Mutating a nanobody against an MmcQ/YjbR family protein

The target was an MmcQ/YjbR family DNA-binding protein from Bacillota.

Target sequence: MNRNNFINYLQQEYICDVDYPWEKYPDYVVIRRRDNQKWFAGIFAIKGYQLGQDTNEPMDVVNLKCEPDLIPNLIRESGIYPAYHMNKQHWISMDIERYEDIEKLKMLVDMSYRLVGKK

Starting nanobody sequence, numbered sequentially: QVQLQESGGGLVQAGGSLRLSCAASGRTFSFDAMGWFRQAPGKEREFVAAIDLSSGSTKYVDSVKGRFTISRDNSKNTVYLEMNSLKPEDTAVYYCGAMVELYSEKDSGILTEYWGQGTQVTVSS

In silico complex, binder last:
């Protein structure tokens, strides 16, 4: 799913706000729950080596909050990684464009939305 | 939307102590963690300490473990950094930061949403 289609999906499915909190990184966007203003999806334009890939090619990733017990198995899948610059015990990064199981991506987004609301 | 105000910096002799404060105002419900970073002249900003505002869980960079203590007062939306046994290499501008998730010990602060203006700590020999 490309970045713009993913953002549109989130805006259609969730009561949320789109925000660009980092002026130095204008391609870094967060999708916040409207009720508590905590973001449940962070979408970042990065390079593959920043997630330990052997490449300097650009990639769009989403950081999602996840149940800690699920993370060890999830990060074994292609396109799912330990989180970019966040607590790797609570968050994952997913390659939005290359990850093929769209229903699983949607399920993981829903988990993140729910978990961010619990605190 | 969110403002962070540091205080408590100053000049102190080696072996001395300082207590930094960071008061948050505005939409403070939009983040779950606060932390301290420092930047010495000519160096990059580095992680020092952080606290999860809900659980009280803390993280420290190795070089300050046993000397620095981070704490919180949620009724005042304030975190504190108690710095003991200060060394000249602790000299830096100390910045308060806030984010939706607890920092790690190697965090560069790149996903920190809100920063304070910084407070100078100078440790003389």
């Amino acid at each position: 799913m490309n970045r713009n289609n993913f953002i549109n999906y989130l805006q259609q499915e969730y009561i949320c706000d789109v925000d660009y909190p980092w002026e130095k990184y204008p391609d870094y966007v967060v999708i916040r729950r409207r009720d508590n203003q905590k973001w449940f999806a962070g979408i970042f334009a990065i390079k593959g080596y920043q997630l330990g890939q052997d490449t300097n090619e650009p990639m769009d990733v989403v950081n999602l909050k996840c149940e800690p017990d699920l993370i060890p198995n999830l990060i074994r899948e292609s396109g799912i990684y330990p989180a970019y610059h966040m607590n790797k015990q609570h968050w994952i990064s997913m390659d939005i464009e290359r990850y093929e199981d769209i229903e699983k991506l949607k399920m993981l987004v829903d988990m993140s939305y729910r978990l961010v609301g619990k605190k | 939307q969110v403002q962070l105000q540091e205080s408590g910096g100053g000049l102190v002799q080696a072996g001395g102590s300082l207590r930094l404060s960071c008061a948050a105002s505005g939409r403070t419900f939009s983040f779950d963690a606060m932390g301290w970073f420092r930047q010495a002249p000519g160096k990059e900003r580095e992680f020092v300490a952080a606290i999860d505002l809900s659980s009280g869980s803390t993280k420290y960079v190795d070089s300050v473990k046993g000397r620095f203590t981070i704490s919180r007062d949620n009724s005042k939306n304030t975190v504190y950094l108690e710095m003991n046994s200060l060394k000249p290499e602790d000299t830096a501008v100390y910045y308060c930061g806030a984010m939706v998730e607890l920092y790690s010990e190697k965090d560069s602060g790149i996903l920190t949403e809100y920063w304070g203006q910084g407070t100078q700590v100078t440790v003389s020999s």

All structures and binding outcomes here are computational predictions, and none was measured in an experiment.

1. The mutation E113->F, in the nanobody's CDR3, was predicted to diminish binding sharply. E113 had formed a salt bridge with the target's R32, which an uncharged phenylalanine cannot do. The variant could not be placed reliably on the target, so its contacts are unknown, but losing the charge pair is a plausible cause. The starting design remained the parent, the best design so far and the basis for the next variant.

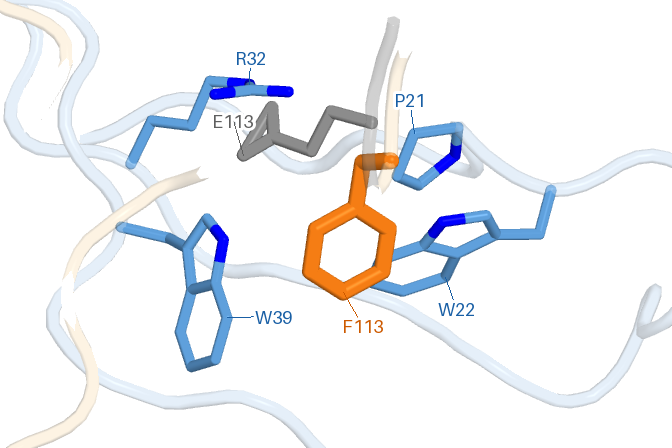
E113->F laid onto the parent's pose, with the old side chain in gray, the new one in orange and target residues P21, W22, R32 and W39 in blue. These views use one predicted model apiece and draw its polar contacts as dashes; the text follows the consensus of the predictions, so the two can differ.

2. With V100->A in CDR3, predicted affinity was higher. Alanine rested against the target's W39 just as valine had, while the neighboring nanobody residue E101 lost its hydrogen bond and packing with the target's H90. These contacts do not explain the gain, although a smaller side chain may fit more easily against the broad tryptophan ring. This variant became the parent.

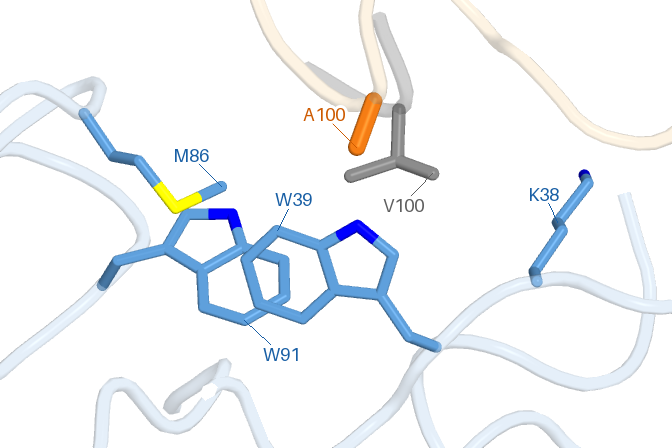
V100->A with target residues K38, W39, M86 and W91.

3. F29->S, in CDR1, was expected to enhance affinity. The phenylalanine had lain against the target's N36 and Q37, two polar loop residues, whereas serine made a hydrogen bond to the backbone of N36. Elsewhere, the nanobody's E101 regained its hydrogen bond and packing with the target's H90. A small hydroxyl side chain probably suited this polar loop better than a large nonpolar ring, though the restored contacts may also have helped. S29 was carried forward along with A100.

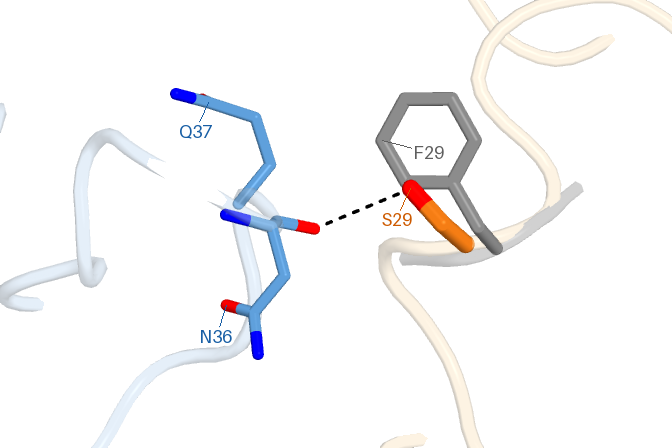
F29->S beside target residues N36 and Q37.

4. The CDR3 mutation L111->Y was predicted to weaken binding greatly. Leucine had nestled in a largely aromatic pocket formed by the target's W22, Y28, F44, H85 and M86. Tyrosine lost Y28 but reached Y84, touching it and making a hydrogen bond to its backbone. The nanobody's I110 also gained a contact with the target's Y28 and a backbone hydrogen bond to W22. The extra contacts suggest a loop shifting around a ring that fitted less well, and they show that a new hydrogen bond need not improve a design. L111 was kept.

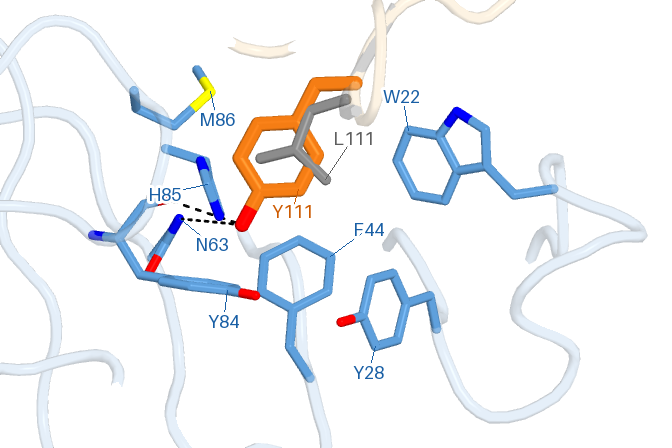
L111->Y among target residues W22, Y28, F44, N63, Y84, H85 and M86.

5. Predicted affinity was much lower with E101->P in CDR3. In the parent, the glutamate lay against the target's M86, N87, H90 and W91 and made hydrogen bonds to the last two. The proline variant yielded no trustworthy arrangement of the complex. Proline has no carboxylate to accept those bonds and also restricts the backbone, and either could have mattered. The parent was unchanged.

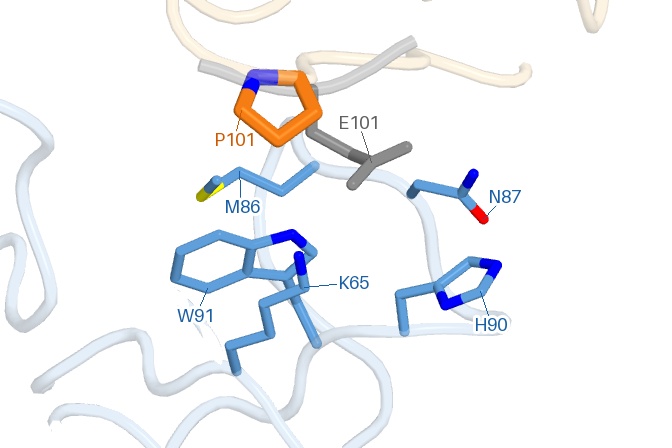
E101->P with target residues K65, M86, N87, H90 and W91.

6. L102->E, also in CDR3, was expected to reduce affinity. Leucine had only grazed the target's N87, and glutamate formed a hydrogen bond with it. However, the nanobody lost the hydrogen bonds from S29 to the target's N36 backbone and from E101 to the target's H90, and its D32 no longer packed against the target's K38. One new bond at the margin apparently did not repay these losses, so the mutation was dropped.

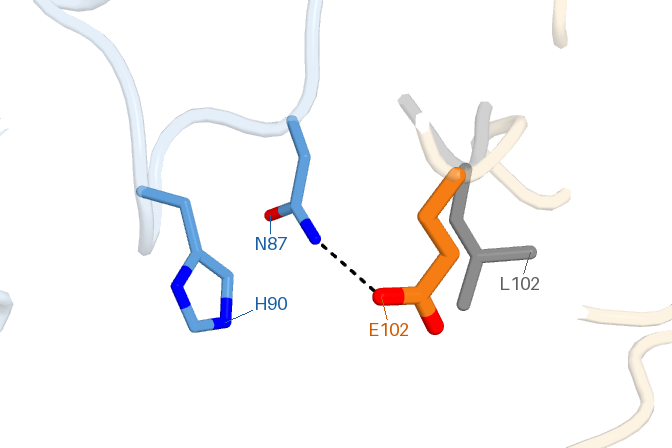
L102->E near target residues N87 and H90.

7. L102->I left predicted affinity essentially unchanged. Like leucine, isoleucine just brushed the target's N87, and the only loss was the packing of the nanobody's E101 against the target's H90. With so little contact, this CDR3 position probably had little reason to prefer one of these similar nonpolar side chains. The parent kept L102.

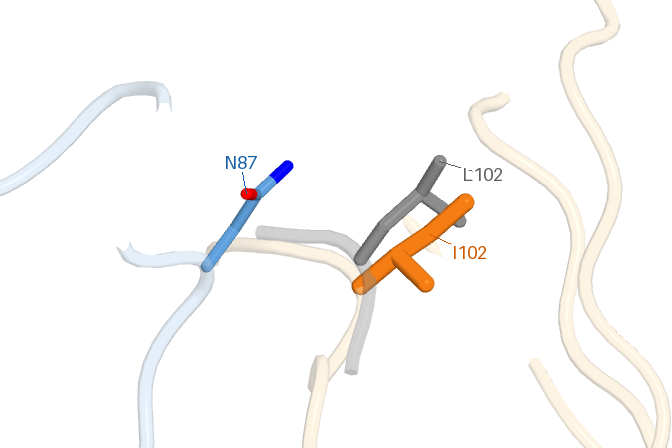
L102->I next to target residue N87.

8. E101->R was predicted to diminish binding severely. It replaced the CDR3 carboxylate that had bonded to the target's H90 and W91 with a longer, positively charged side chain, and no dependable binding pose emerged. The ring NH of tryptophan donates hydrogen bonds, as that of histidine can, so arginine, itself a donor, was probably a poor partner. The variant was set aside.

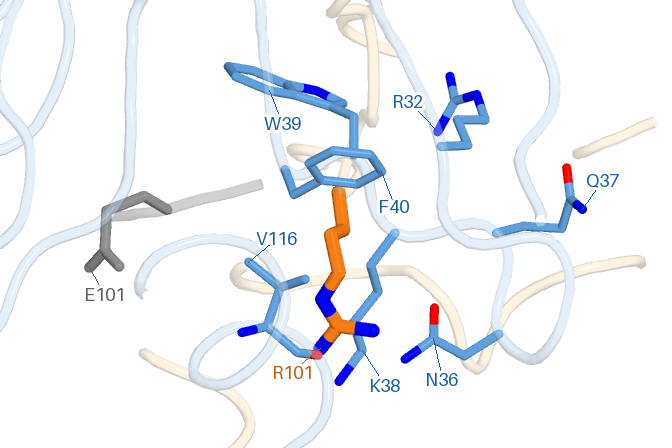
E101->R laid onto the parent's pose, with target residues R32, N36, Q37, K38, W39, F40 and V116.

9. E101->D was predicted to strengthen binding. Aspartate kept the hydrogen bonds to the target's H90 and W91 and still lay against both of them and N87, giving up only the contact with M86. The nanobody's R27 also came close to the target's R32, a normally unfavorable meeting of positive charges. The contacts alone do not account for the gain, but the shorter side chain may have made the same bonds while giving up less flexibility. This variant, carrying F29->S/V100->A/E101->D, became the parent.

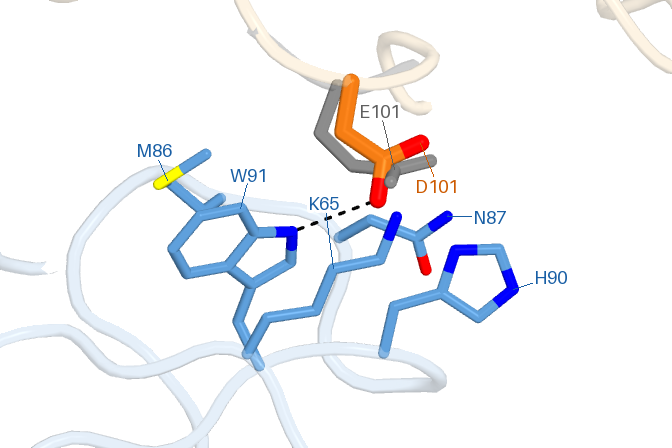
E101->D with target residues K65, M86, N87, H90 and W91.

10. For D101->Y, predicted affinity was far lower. Tyrosine lost the hydrogen bonds to the target's H90 and W91, instead bonding to the backbone of W39 and lying against W39, M86 and W91. Other contacts shifted too. The nanobody's Y103 met the target's M86, and its S104 and L111 made backbone hydrogen bonds with the target's H85 and W22, respectively. Its R27 moved away from the target's R32 but lost a hydrogen bond to Q37, and its I110 left the target's H85. The new contacts apparently could not replace a well-placed carboxylate, and D101 stayed.

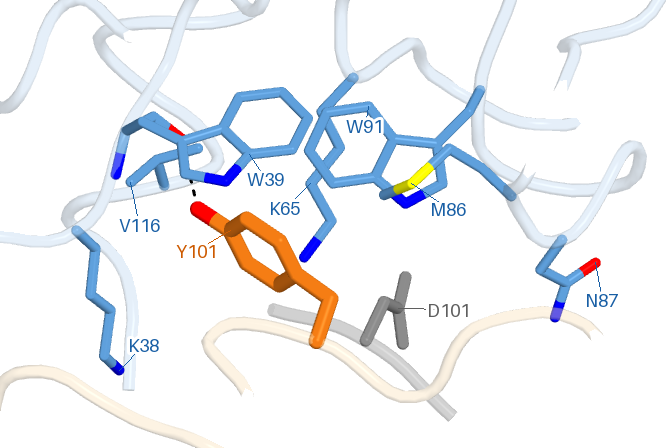
D101->Y with target residues K38, W39, K65, M86, N87, W91 and V116.

11. L111->I was expected to reduce affinity substantially. Isoleucine still touched the target's W22, F44, H85 and M86 but no longer Y28, and the nanobody's I110 lost contact with the target's H85. The nanobody's E105 gained a contact with H85 and a salt bridge to the target's K88, and the like charges of nanobody R27 and target R32 separated, yet these changes did not compensate. Isoleucine is the same size as leucine but branches closer to the backbone, which suggests that this pocket was sensitive to shape. The parent retained leucine.

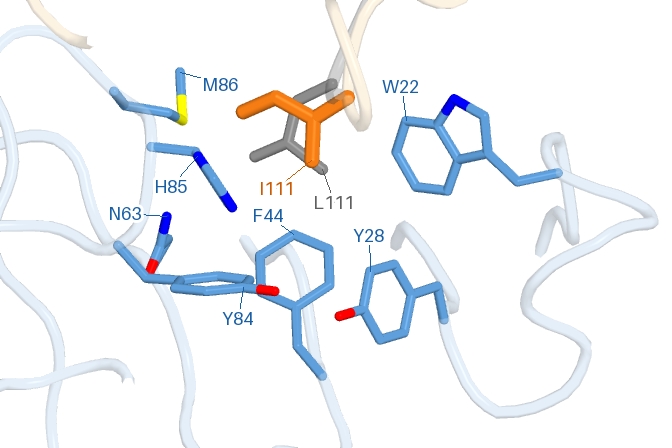
L111->I among target residues W22, Y28, F44, N63, Y84, H85 and M86.

12. D101->N was predicted to weaken binding dramatically. Asparagine touched only the target's W91, losing the contacts with N87 and H90 and both hydrogen bonds. Because asparagine is nearly the same size and shape as aspartate, this was the clearest sign that the site needed the carboxylate itself, with its negative charge and two accepting oxygens. That reading also fits the results for proline, arginine and tyrosine. D101 was retained.

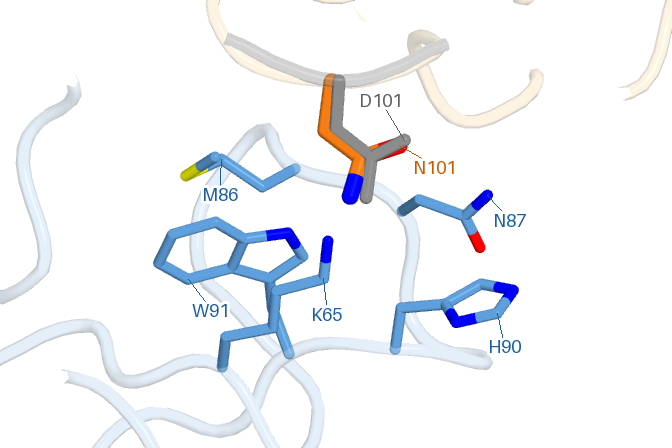
D101->N with target residues K65, M86, N87, H90 and W91.

13. With L111->K, predicted affinity was again much lower. Lysine kept the target's W22, H85 and M86 but lost Y28 and F44. The nanobody also lost the hydrogen bond from S29 to the target's N36 and the contact from I110 to the target's H85, while its R27 drew away from the target's R32. A slender, charged side chain probably filled the pocket poorly and was costly to remove from water. The mutation was not carried forward.

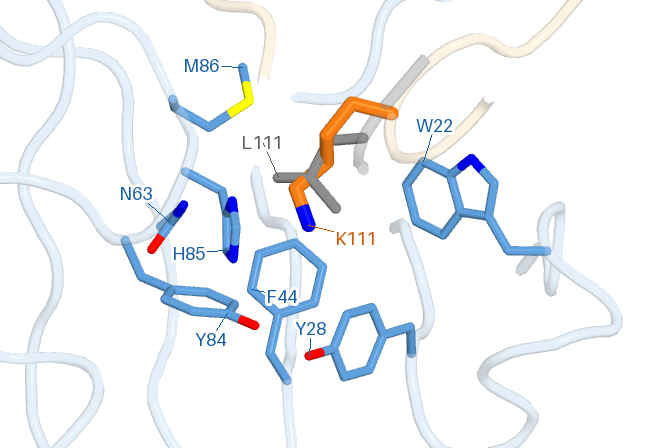
L111->K among target residues W22, Y28, F44, N63, Y84, H85 and M86.

14. L111->W was expected to reduce affinity by a wide margin. Tryptophan touched the target's W22, Y28, F44 and H85 and reached Y84, but it lost M86. The nanobody's R27 left the vicinity of the target's R32 and lost its hydrogen bond to Q37. Since this variant kept Y28, losing that contact cannot explain every result at position 111. More likely the overall fit mattered, as only leucine touched all five of the original pocket residues. The parent stood.

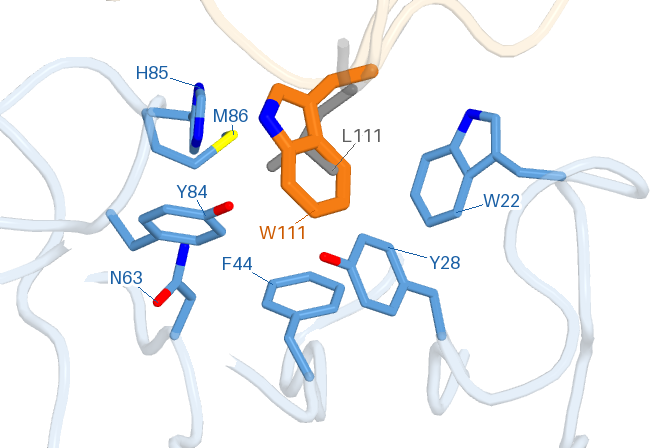
L111->W among target residues W22, Y28, F44, N63, Y84, H85 and M86.

15. The CDR1 mutation D32->I was predicted to diminish binding steeply. The nanobody's aspartate had lain against the target's K38 and formed a salt bridge with it. The variant's position on the target was too uncertain for its contacts to be read, but a nonpolar isoleucine would presumably leave that lysine without its partner. D32 was kept.

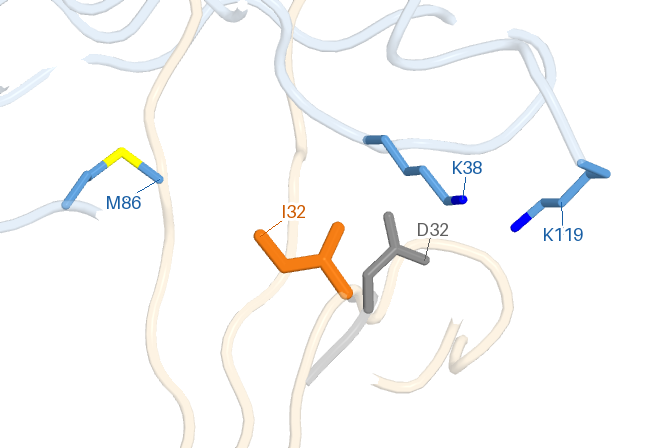
D32->I laid onto the parent's pose, with target residues K38, M86 and K119.

The best design overall was variant 9, with F29->S/V100->A/E101->D. Its predicted affinity was far higher than that of the starting nanobody, and its interface was modelled with confidence.

Final nanobody sequence: QVQLQESGGGLVQAGGSLRLSCAASGRTSSFDAMGWFRQAPGKEREFVAAIDLSSGSTKYVDSVKGRFTISRDNSKNTVYLEMNSLKPEDTAVYYCGAMADLYSEKDSGILTEYWGQGTQVTVSS

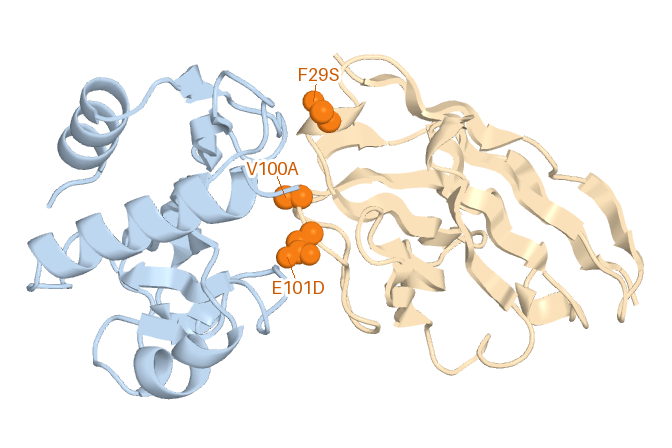
The final complex, with the target in pale blue, the nanobody in pale orange and the side chains that differ from the start as orange spheres.

Against this target, the predictions favored an interface built on one closely fitted nonpolar side chain and three acidic ones. Nanobody position 111 was best served by leucine, in the pocket of the target's W22, Y28, F44, H85 and M86. Position 101 called for a carboxylate, preferably aspartate, to bond with the target's H90 and W91. The nanobody's D32 and E113 supplied negative charges for the target's K38 and R32, although each was tested with only one replacement.

Around these anchors, small side chains fared better, with serine at nanobody position 29 beside the target's N36 and alanine at 100 against its W39. Position 102 accepted leucine or isoleucine but did worse with glutamate. The predictions argued against removing any of the three acidic groups, even in exchange for a similar amide, and against a bulkier, charged or differently branched residue at 111. They also argued against adding a hydrogen bond at the expense of contacts that already fitted well.